# Minibinder edits against an HTH arsR-type domain-containing protein

The binder covers a mostly helical surface of a bacterial HTH arsR-type domain-containing protein, where two stretches far apart in sequence present nonpolar side chains among charged and polar ones. Every structure and outcome here is a computed prediction, and none comes from an experiment.

Target sequence: MAVRQMAPDGRDHDLTPPVPSQNGKCARLDAEELMLRAQDASNLMKALAHEGRLMILCHLSSGEKSVTELENLLESRQAAVSQQLARLRLEGLVSSRREGKAIYYTLSDPRARRLIEVVYEMFCSTD

Starting binder, 63 residues: PRGLSERNRDFLRHTARGAIEQGYAVEPARDLLRAVDEGEIAVIRPAFVRFMRQLDRSDEAEQ

Structure prediction before any mutation:
Amino acid sequence: MAVRQMAPDGRDHDLTPPVPSQNGKCARLDAEELMLRAQDASNLMKALAHEGRLMILCHLSSGEKSVTELENLLESRQAAVSQQLARLRLEGLVSSRREGKAIYYTLSDPRARRLIEVVYEMFCSTD
Amino acid sequence: PRGLSERNRDFLRHTARGAIEQGYAVEPARDLLRAVDEGEIAVIRPAFVRFMRQLDRSDEAEQ
């Protein structure tokens, strides 16, 4: 009489745990590969060569934020925050979702995320 | 809090090299490479700003 004693993880072939953050290999190409393969570096940099857009992306790198939150973080003098977000959305660099009456933005392009990580470290991080 | 990480330094170096190879913003790109080698964020930040502004100006000057 065979005793069917199953370990909770009785898999023989798939005991390799997924490597953290490597399963998104298409979205995790090295920055060098992204710049060389996707398109000319100048096109990406031109889309990001505005200080207001860079600051918006810097704040988004820490998590999604609403338009109101971004205006507060950049002070209301950045009244064109909505225009800059619209530009970033057209370029495919951010995406938006609606929740209730608020619209939230997040980074959506892995190339932009890499660049913004650098910008965030330089301009938005204090320590 | 120790400044710019090695991973992000590599990204800046690669981007600056690409610009030099394509002939865009060559002087600021070389300055950025030197700043990344010296390692302080206070040196890297202004070099990066000059590099980005030169890229923006080069695009407009082309008209």

The binder meets this surface mainly with its N-terminal loop, helix 1 and helix 3. Each trial edits the reference, meaning the best design so far, and is compared with it. Target residues are labelled as such, and all others belong to the binder.

## Trial 1: N8K and I41M

N8, in helix 1, hydrogen-bonds to target R114 and E121 and rests on target V118, while I41, in helix 3, touches target M122. With lysine and methionine in their places, the design comes out behind in the prediction. The variant cannot be placed reliably, and this trial alone cannot separate the edits.

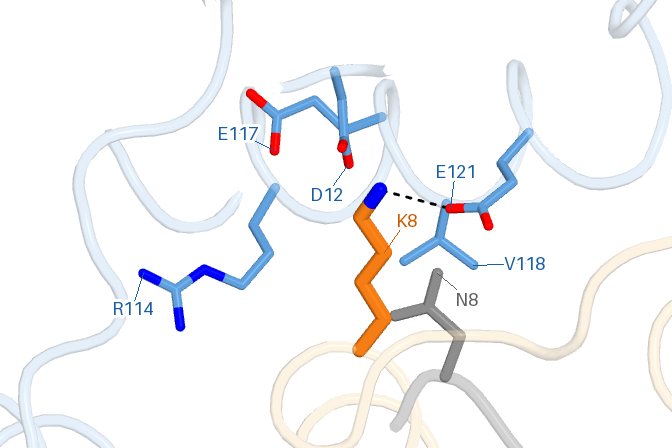
N8K near target R114, E117, V118 and E121, with the old side chain gray, the new one orange and target residues blue. Each close-up shows one of several predicted models, with close polar atoms joined by dashes; the description keeps to bonds found in a majority of the models.

## Trial 2: L4P and N8Q

Proline replaces L4, a loop residue lying against target E121 and M122, and glutamine lengthens the amide that N8 offers to target R114 and E121. The pair is predicted to be severely damaging. No dependable pose emerges, but proline may constrain the loop, and the longer amide may miss its partners.

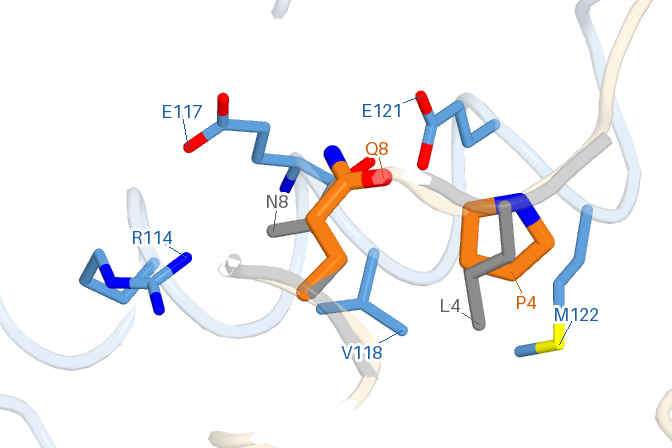
L4P and N8Q laid onto the reference pose, near target R114, V118, E121 and M122.

## Trial 3: N8K

Lysine alone now replaces the asparagine bridging target R114 and E121. The variant is inferior by the score, so the starting design remains the reference. Its placement is uncertain, but a short amide that both donates and accepts hydrogen bonds plausibly suits these oppositely charged partners better than a long cation.

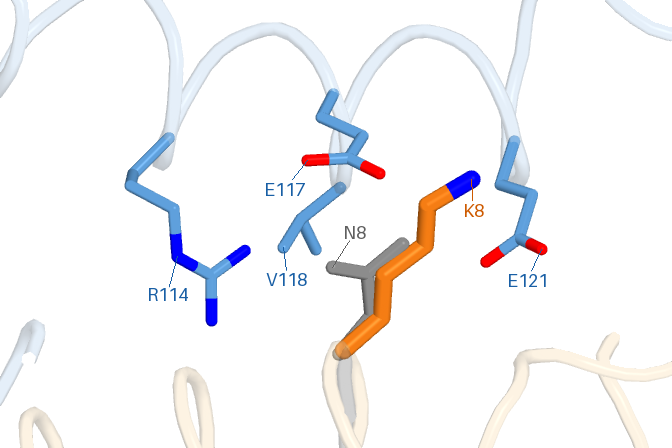
N8K laid onto the reference pose, beside target R114, E117, V118 and E121.

## Trial 4: Y24W and S58E

Y24, a loop residue touching target S42, becomes tryptophan, and S58, in helix 3 without a steady target contact, becomes glutamate. The design comes out ahead in the prediction and becomes the reference. W24 spreads across target S42, N43 and K46, while T15 gains target A41 and E21 gains target M35. E58 finds no lasting partner, so the larger ring is a plausible explanation, though neither edit is tested alone.

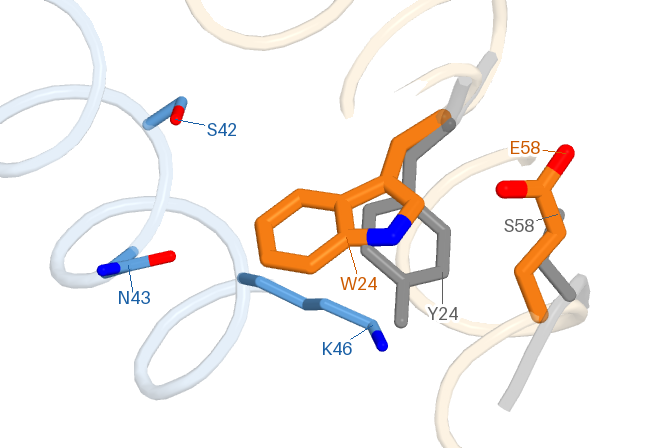
Y24W and S58E, with the earlier binder laid onto the new pose, and target S42, N43 and K46.

## Trial 5: L12A and F48I

Two nonpolar side chains shrink: L12, in helix 1 against target V118, and F48, in helix 3 against target M45, V119, M122 and F123. By the score, the result is far inferior. There is no trustworthy pose to inspect, but either edit could leave a gap in the nonpolar interface.

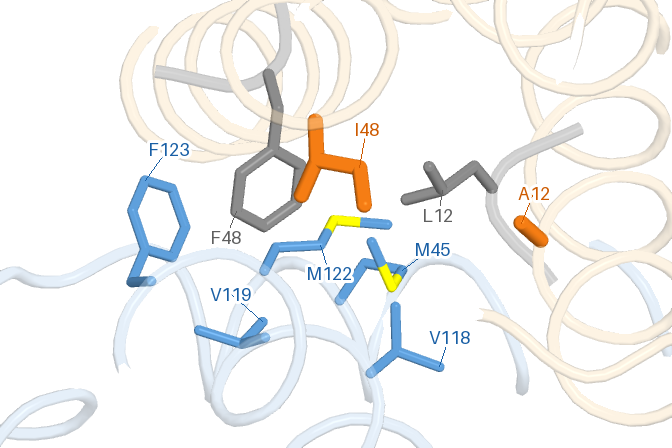
L12A and F48I with target M45, V118, V119, M122 and F123.

## Trial 6: H14L

H14, in helix 1, only grazes target A38 and A41 in the reference. Leucine here is predicted to be advantageous and is carried forward. L14 settles against target R37, A38 and A41, and D59 gains a salt bridge to target K46. The alanine methyl groups probably suit an aliphatic neighbour better than a polar ring.

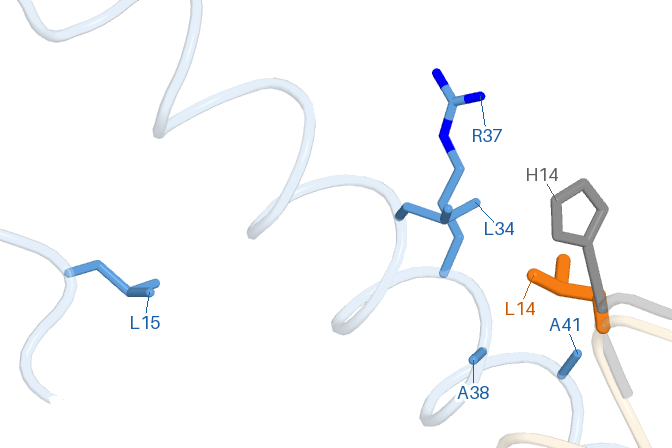
H14L beside target L34, R37, A38 and A41.

## Trial 7: F48V and E62D

Valine replaces the F48 ring that meets target M45, V119, M122 and F123, and aspartate shortens E62, which pairs with target K46 from the end of helix 3. Together they are predicted to be harmful. D62 keeps the salt bridge, whereas V48 reaches only target M122. Lost aromatic packing is the likelier cause, although it is not isolated.

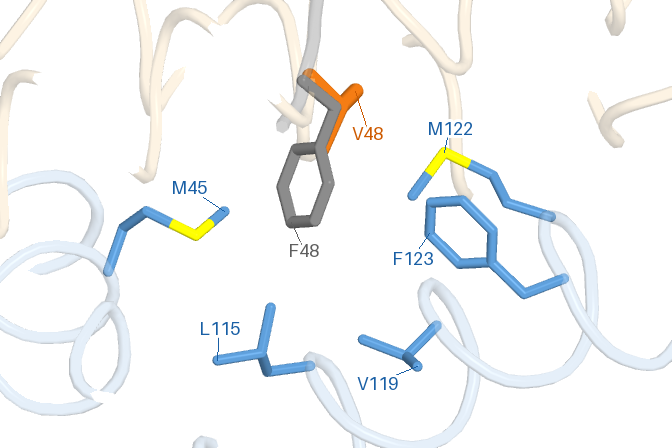
F48V among target M45, L115, V119, M122 and F123.

## Trial 8: L12Y and L14M

Two helix 1 leucines change: L12, on target V118, and L14, on target R37, A38 and A41. The prediction puts this variant behind. Y12 hydrogen-bonds to the backbone of target V118 and reaches target M122, but M14 loses target A41. The S5 hydrogen bond to target E121 also goes, as does packing of W24 with target S42 and F48 with target V119. The new side chains may shift the binder's seating.

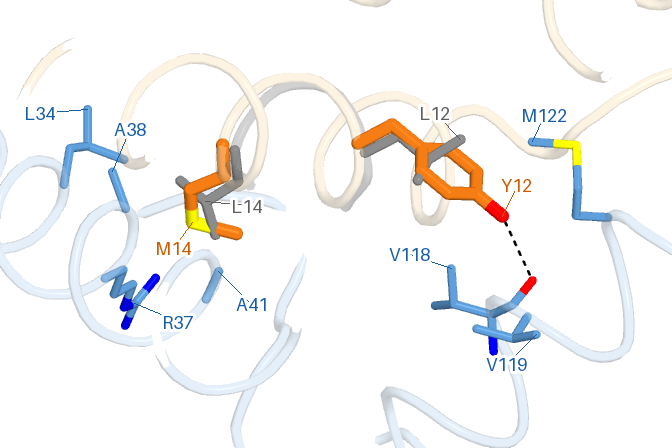
L12Y and L14M with target R37, A38, A41, V118 and M122.

## Trial 9: L12M

Methionine replaces the leucine resting on target V118. This single edit is inferior by the score. M12 adds target M122, but L4 loses that same residue and F48 loses target V119. Leucine's shape seems to fill this space without disturbing its neighbours.

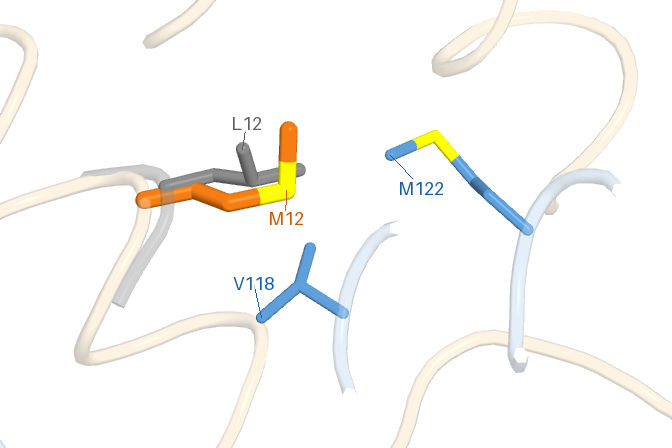
L12M next to target V118 and M122.

## Trial 10: T15L

T15, in helix 1 against target A41 and M45, becomes the larger leucine. The edit is predicted to be damaging. L15 keeps both partners and F51 gains target M45, but L14 lifts off target A38 and A41, and Q22 loses its hydrogen bond to target S42. Extra bulk probably props helix 1 away from the surface.

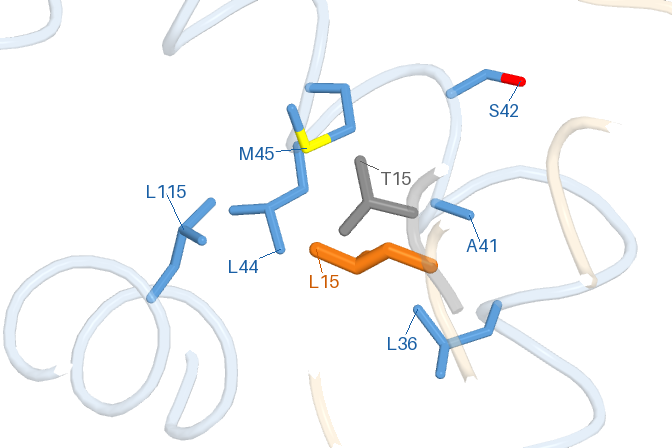
T15L near target A41, S42, L44 and M45.

## Trial 11: D56Y

D56, in helix 3, lies against target A49 and H50. With tyrosine there, the design comes out far behind in the prediction. Y56 retains only target A49. The ring may fit poorly, and losing a negative charge near target R53 may add to the cost.

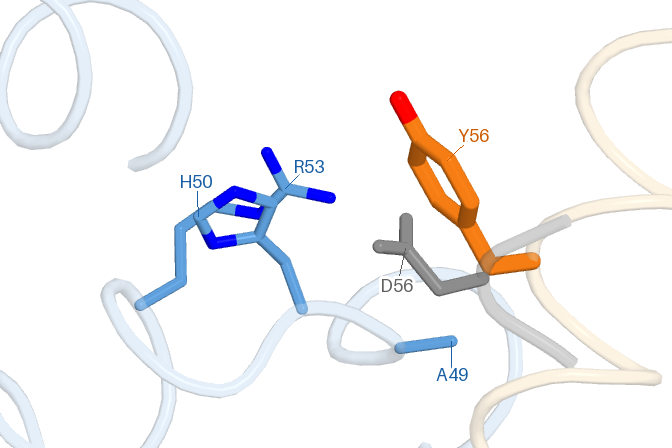
D56Y beside target A49, H50 and R53.

## Trial 12: L4Y and F51K

Tyrosine replaces L4, which touches target E121 and M122, and lysine replaces F51, a helix 3 residue just brushing target M45. The combination is predicted to be very harmful. The binder's position is unresolved, so explanations are tentative: tyrosine may crowd the loop, or lysine may bring charge into nonpolar surroundings.

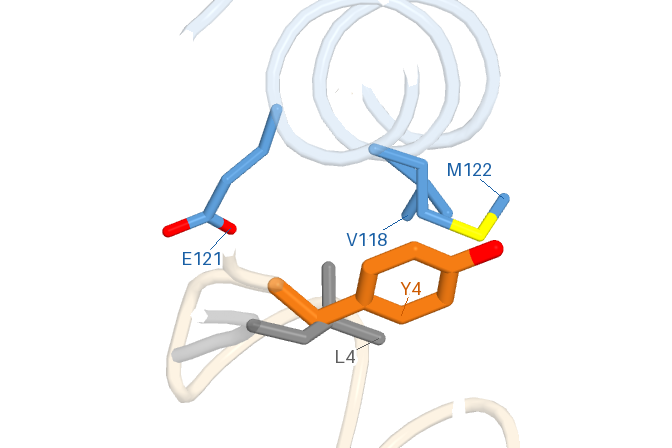
L4Y laid onto the reference pose, near target V118, E121 and M122.

## Trial 13: G18L and R45L

G18, in helix 1, skims target A38, Q39 and S42. R45, in helix 3, lies on target M122 and F123 and hydrogen-bonds to the former's backbone. With leucine at both, the design is far inferior by the score. L45 keeps the packing but lacks the bond, and L18 meets target L36 and R37 instead. Helix 3 gains contacts, but L14 loses target A38 and A41 and Q22 its bond to target N43, suggesting a displaced helix 1.

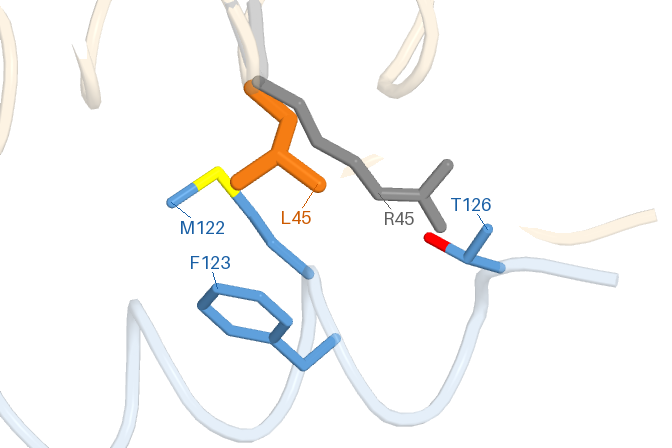
R45L near target M122, F123 and T126, with the earlier binder laid onto the new pose.

## Trial 14: G3M

G3, in the N-terminal loop, makes only glancing contact with target E121. Methionine is predicted to be helpful and joins the reference. M3 itself hardly meets the target, but R2 gains hydrogen bonds to target S125 and the backbone of target E121. I41 also reaches target E121, while R45 loses its packing against target M122. The benefit seems indirect, perhaps because a less flexible loop positions R2.

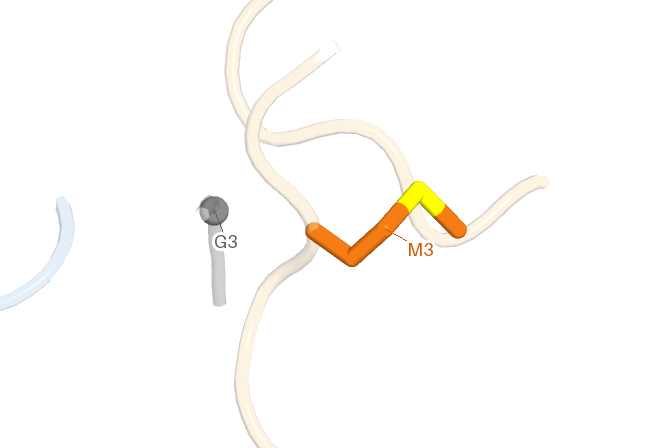
G3M, with no target residue close enough to be drawn.

## Trial 15: R17I and D56H

R17, in helix 1 and scarcely reaching target A38, becomes isoleucine, and D56, on target A49 and H50, becomes histidine. This pair falls behind in the prediction. I17 now rests on target A38, and H56 adds a hydrogen bond to the backbone of target A49, but L14 loses target A41 and Q22 loses target Q39. Those losses, or the missing acid, may outweigh the gains.

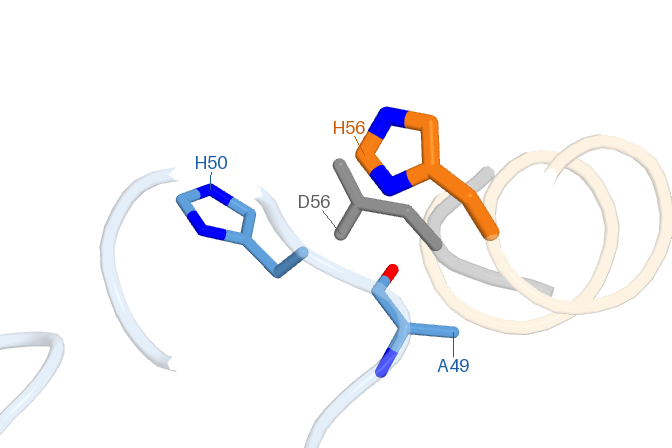
D56H next to target A49 and H50.

## Trial 16: F51W

Tryptophan enlarges F51, which has only marginal contact with target M45. By the score, the variant is inferior. W51 does engage target M45, but R2 loses its bond to target S125, L14 leaves target R37, and W24 leaves target N43. Accommodating the larger ring may tilt the binder.

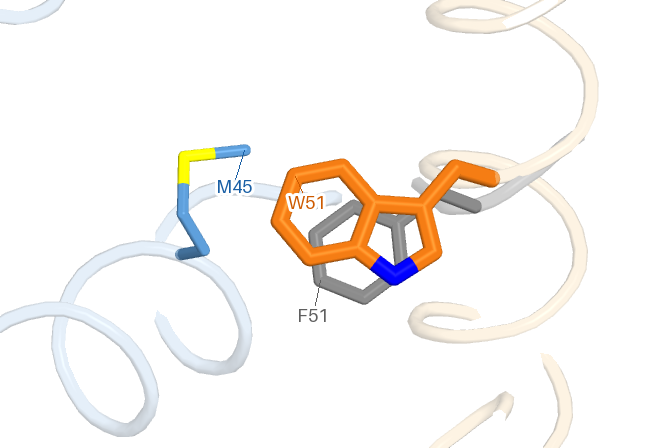
F51W beside target M45.

## Trial 17: R7S and T15G

R7, in helix 1, forms a salt bridge with target E117 and a backbone hydrogen bond to target R114, whose like charge it also lies against. It becomes serine, while T15, on target A41 and M45, becomes glycine. The design is superior by the score, and both edits are kept.

S7 gives up the salt bridge, retains the backbone bond and adds a side-chain bond to target R114. G15 only skims the surface, and F11 now reaches target A41 and M45, although F48 loses the latter. Relief of charge repulsion and extra room for F11 are both plausible, and their shares are unknown.

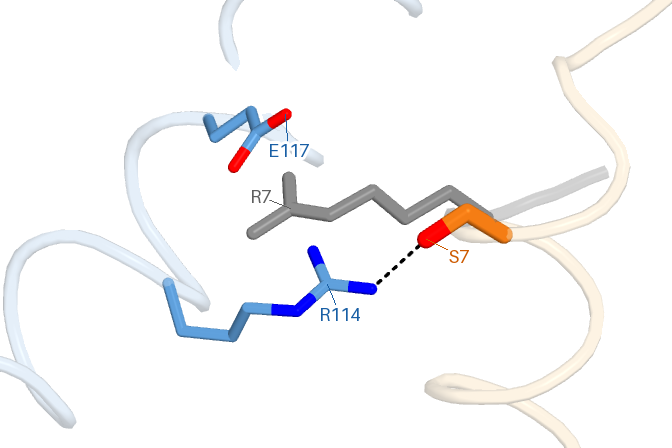
R7S with target R114 and E117.

## Trial 18: S5K

S5, in the N-terminal loop, hydrogen-bonds to target E121 through both backbone and side chain. Lysine is predicted to be tolerated, leaving the design about level, and the reference is unchanged. K5 keeps only the backbone bond. S7 also loses a bond to target R114, L4 leaves target M122, and I41 leaves target E121. Attraction to nearby target glutamates might compensate, but the contacts do not explain the tie.

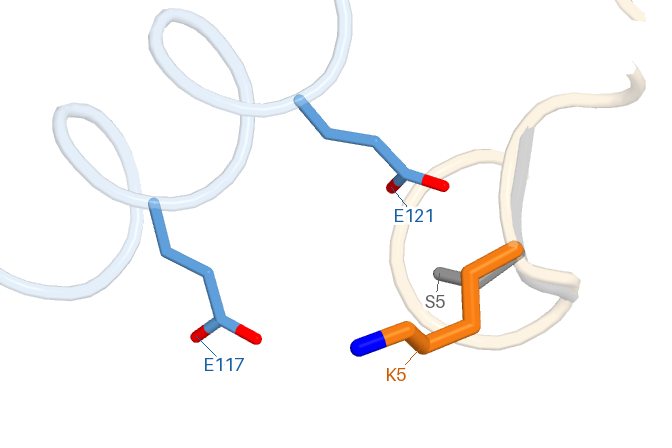
S5K near target E117 and E121.

## The resulting design

The best design overall carries G3M, R7S, H14L, T15G, Y24W and S58E. It comes out far ahead of the start in the prediction, with a confidently modelled interface.

Final sequence: PRMLSESNRDFLRLGARGAIEQGWAVEPARDLLRAVDEGEIAVIRPAFVRFMRQLDREDEAEQ

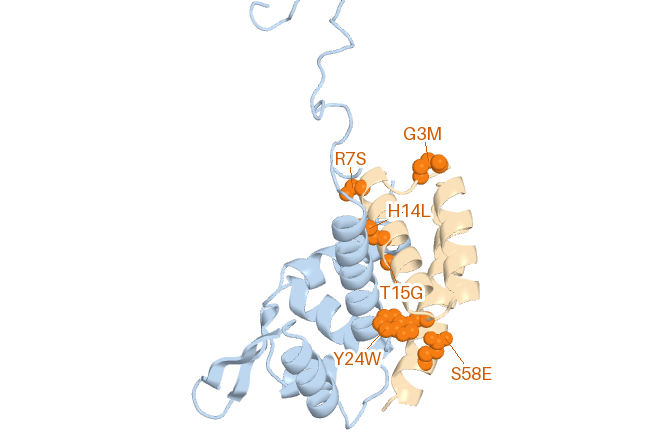
The whole final complex, with the target pale blue, the binder pale orange and side chains that differ from the start as orange spheres.

## What this target wants from a binder

The predictions favor a closely fitted nonpolar centre. F11 spans target A41, M45, L115 and V118, leucine at 12 meets target V118, and an aromatic ring at 48 covers target V119, M122 and F123. Leucine at 14 suits target R37 and A38, while M52 and L55 cover target M45. Tryptophan at 24, introduced together with E58, lies across target S42, N43 and K46.

Around that centre, they favor short polar side chains at 7 and 8 facing target R114, with asparagine at 8 also reaching target E121. Methionine is preferred to glycine at 3, apparently for its effect on the loop. Acids suit the end of helix 3, where D56 meets target A49 and H50, D59 pairs with target R53 and R87, and E62 pairs with target K46.

The predictions argue against lysine at 8, added bulk at 12, 15 or 51, and rings at 56. Shrinking L12 or F48 and replacing L4, G18 or R45 also look unfavorable, though only from paired edits. A new contact is best judged across the whole interface, since several modelled local gains come with losses elsewhere.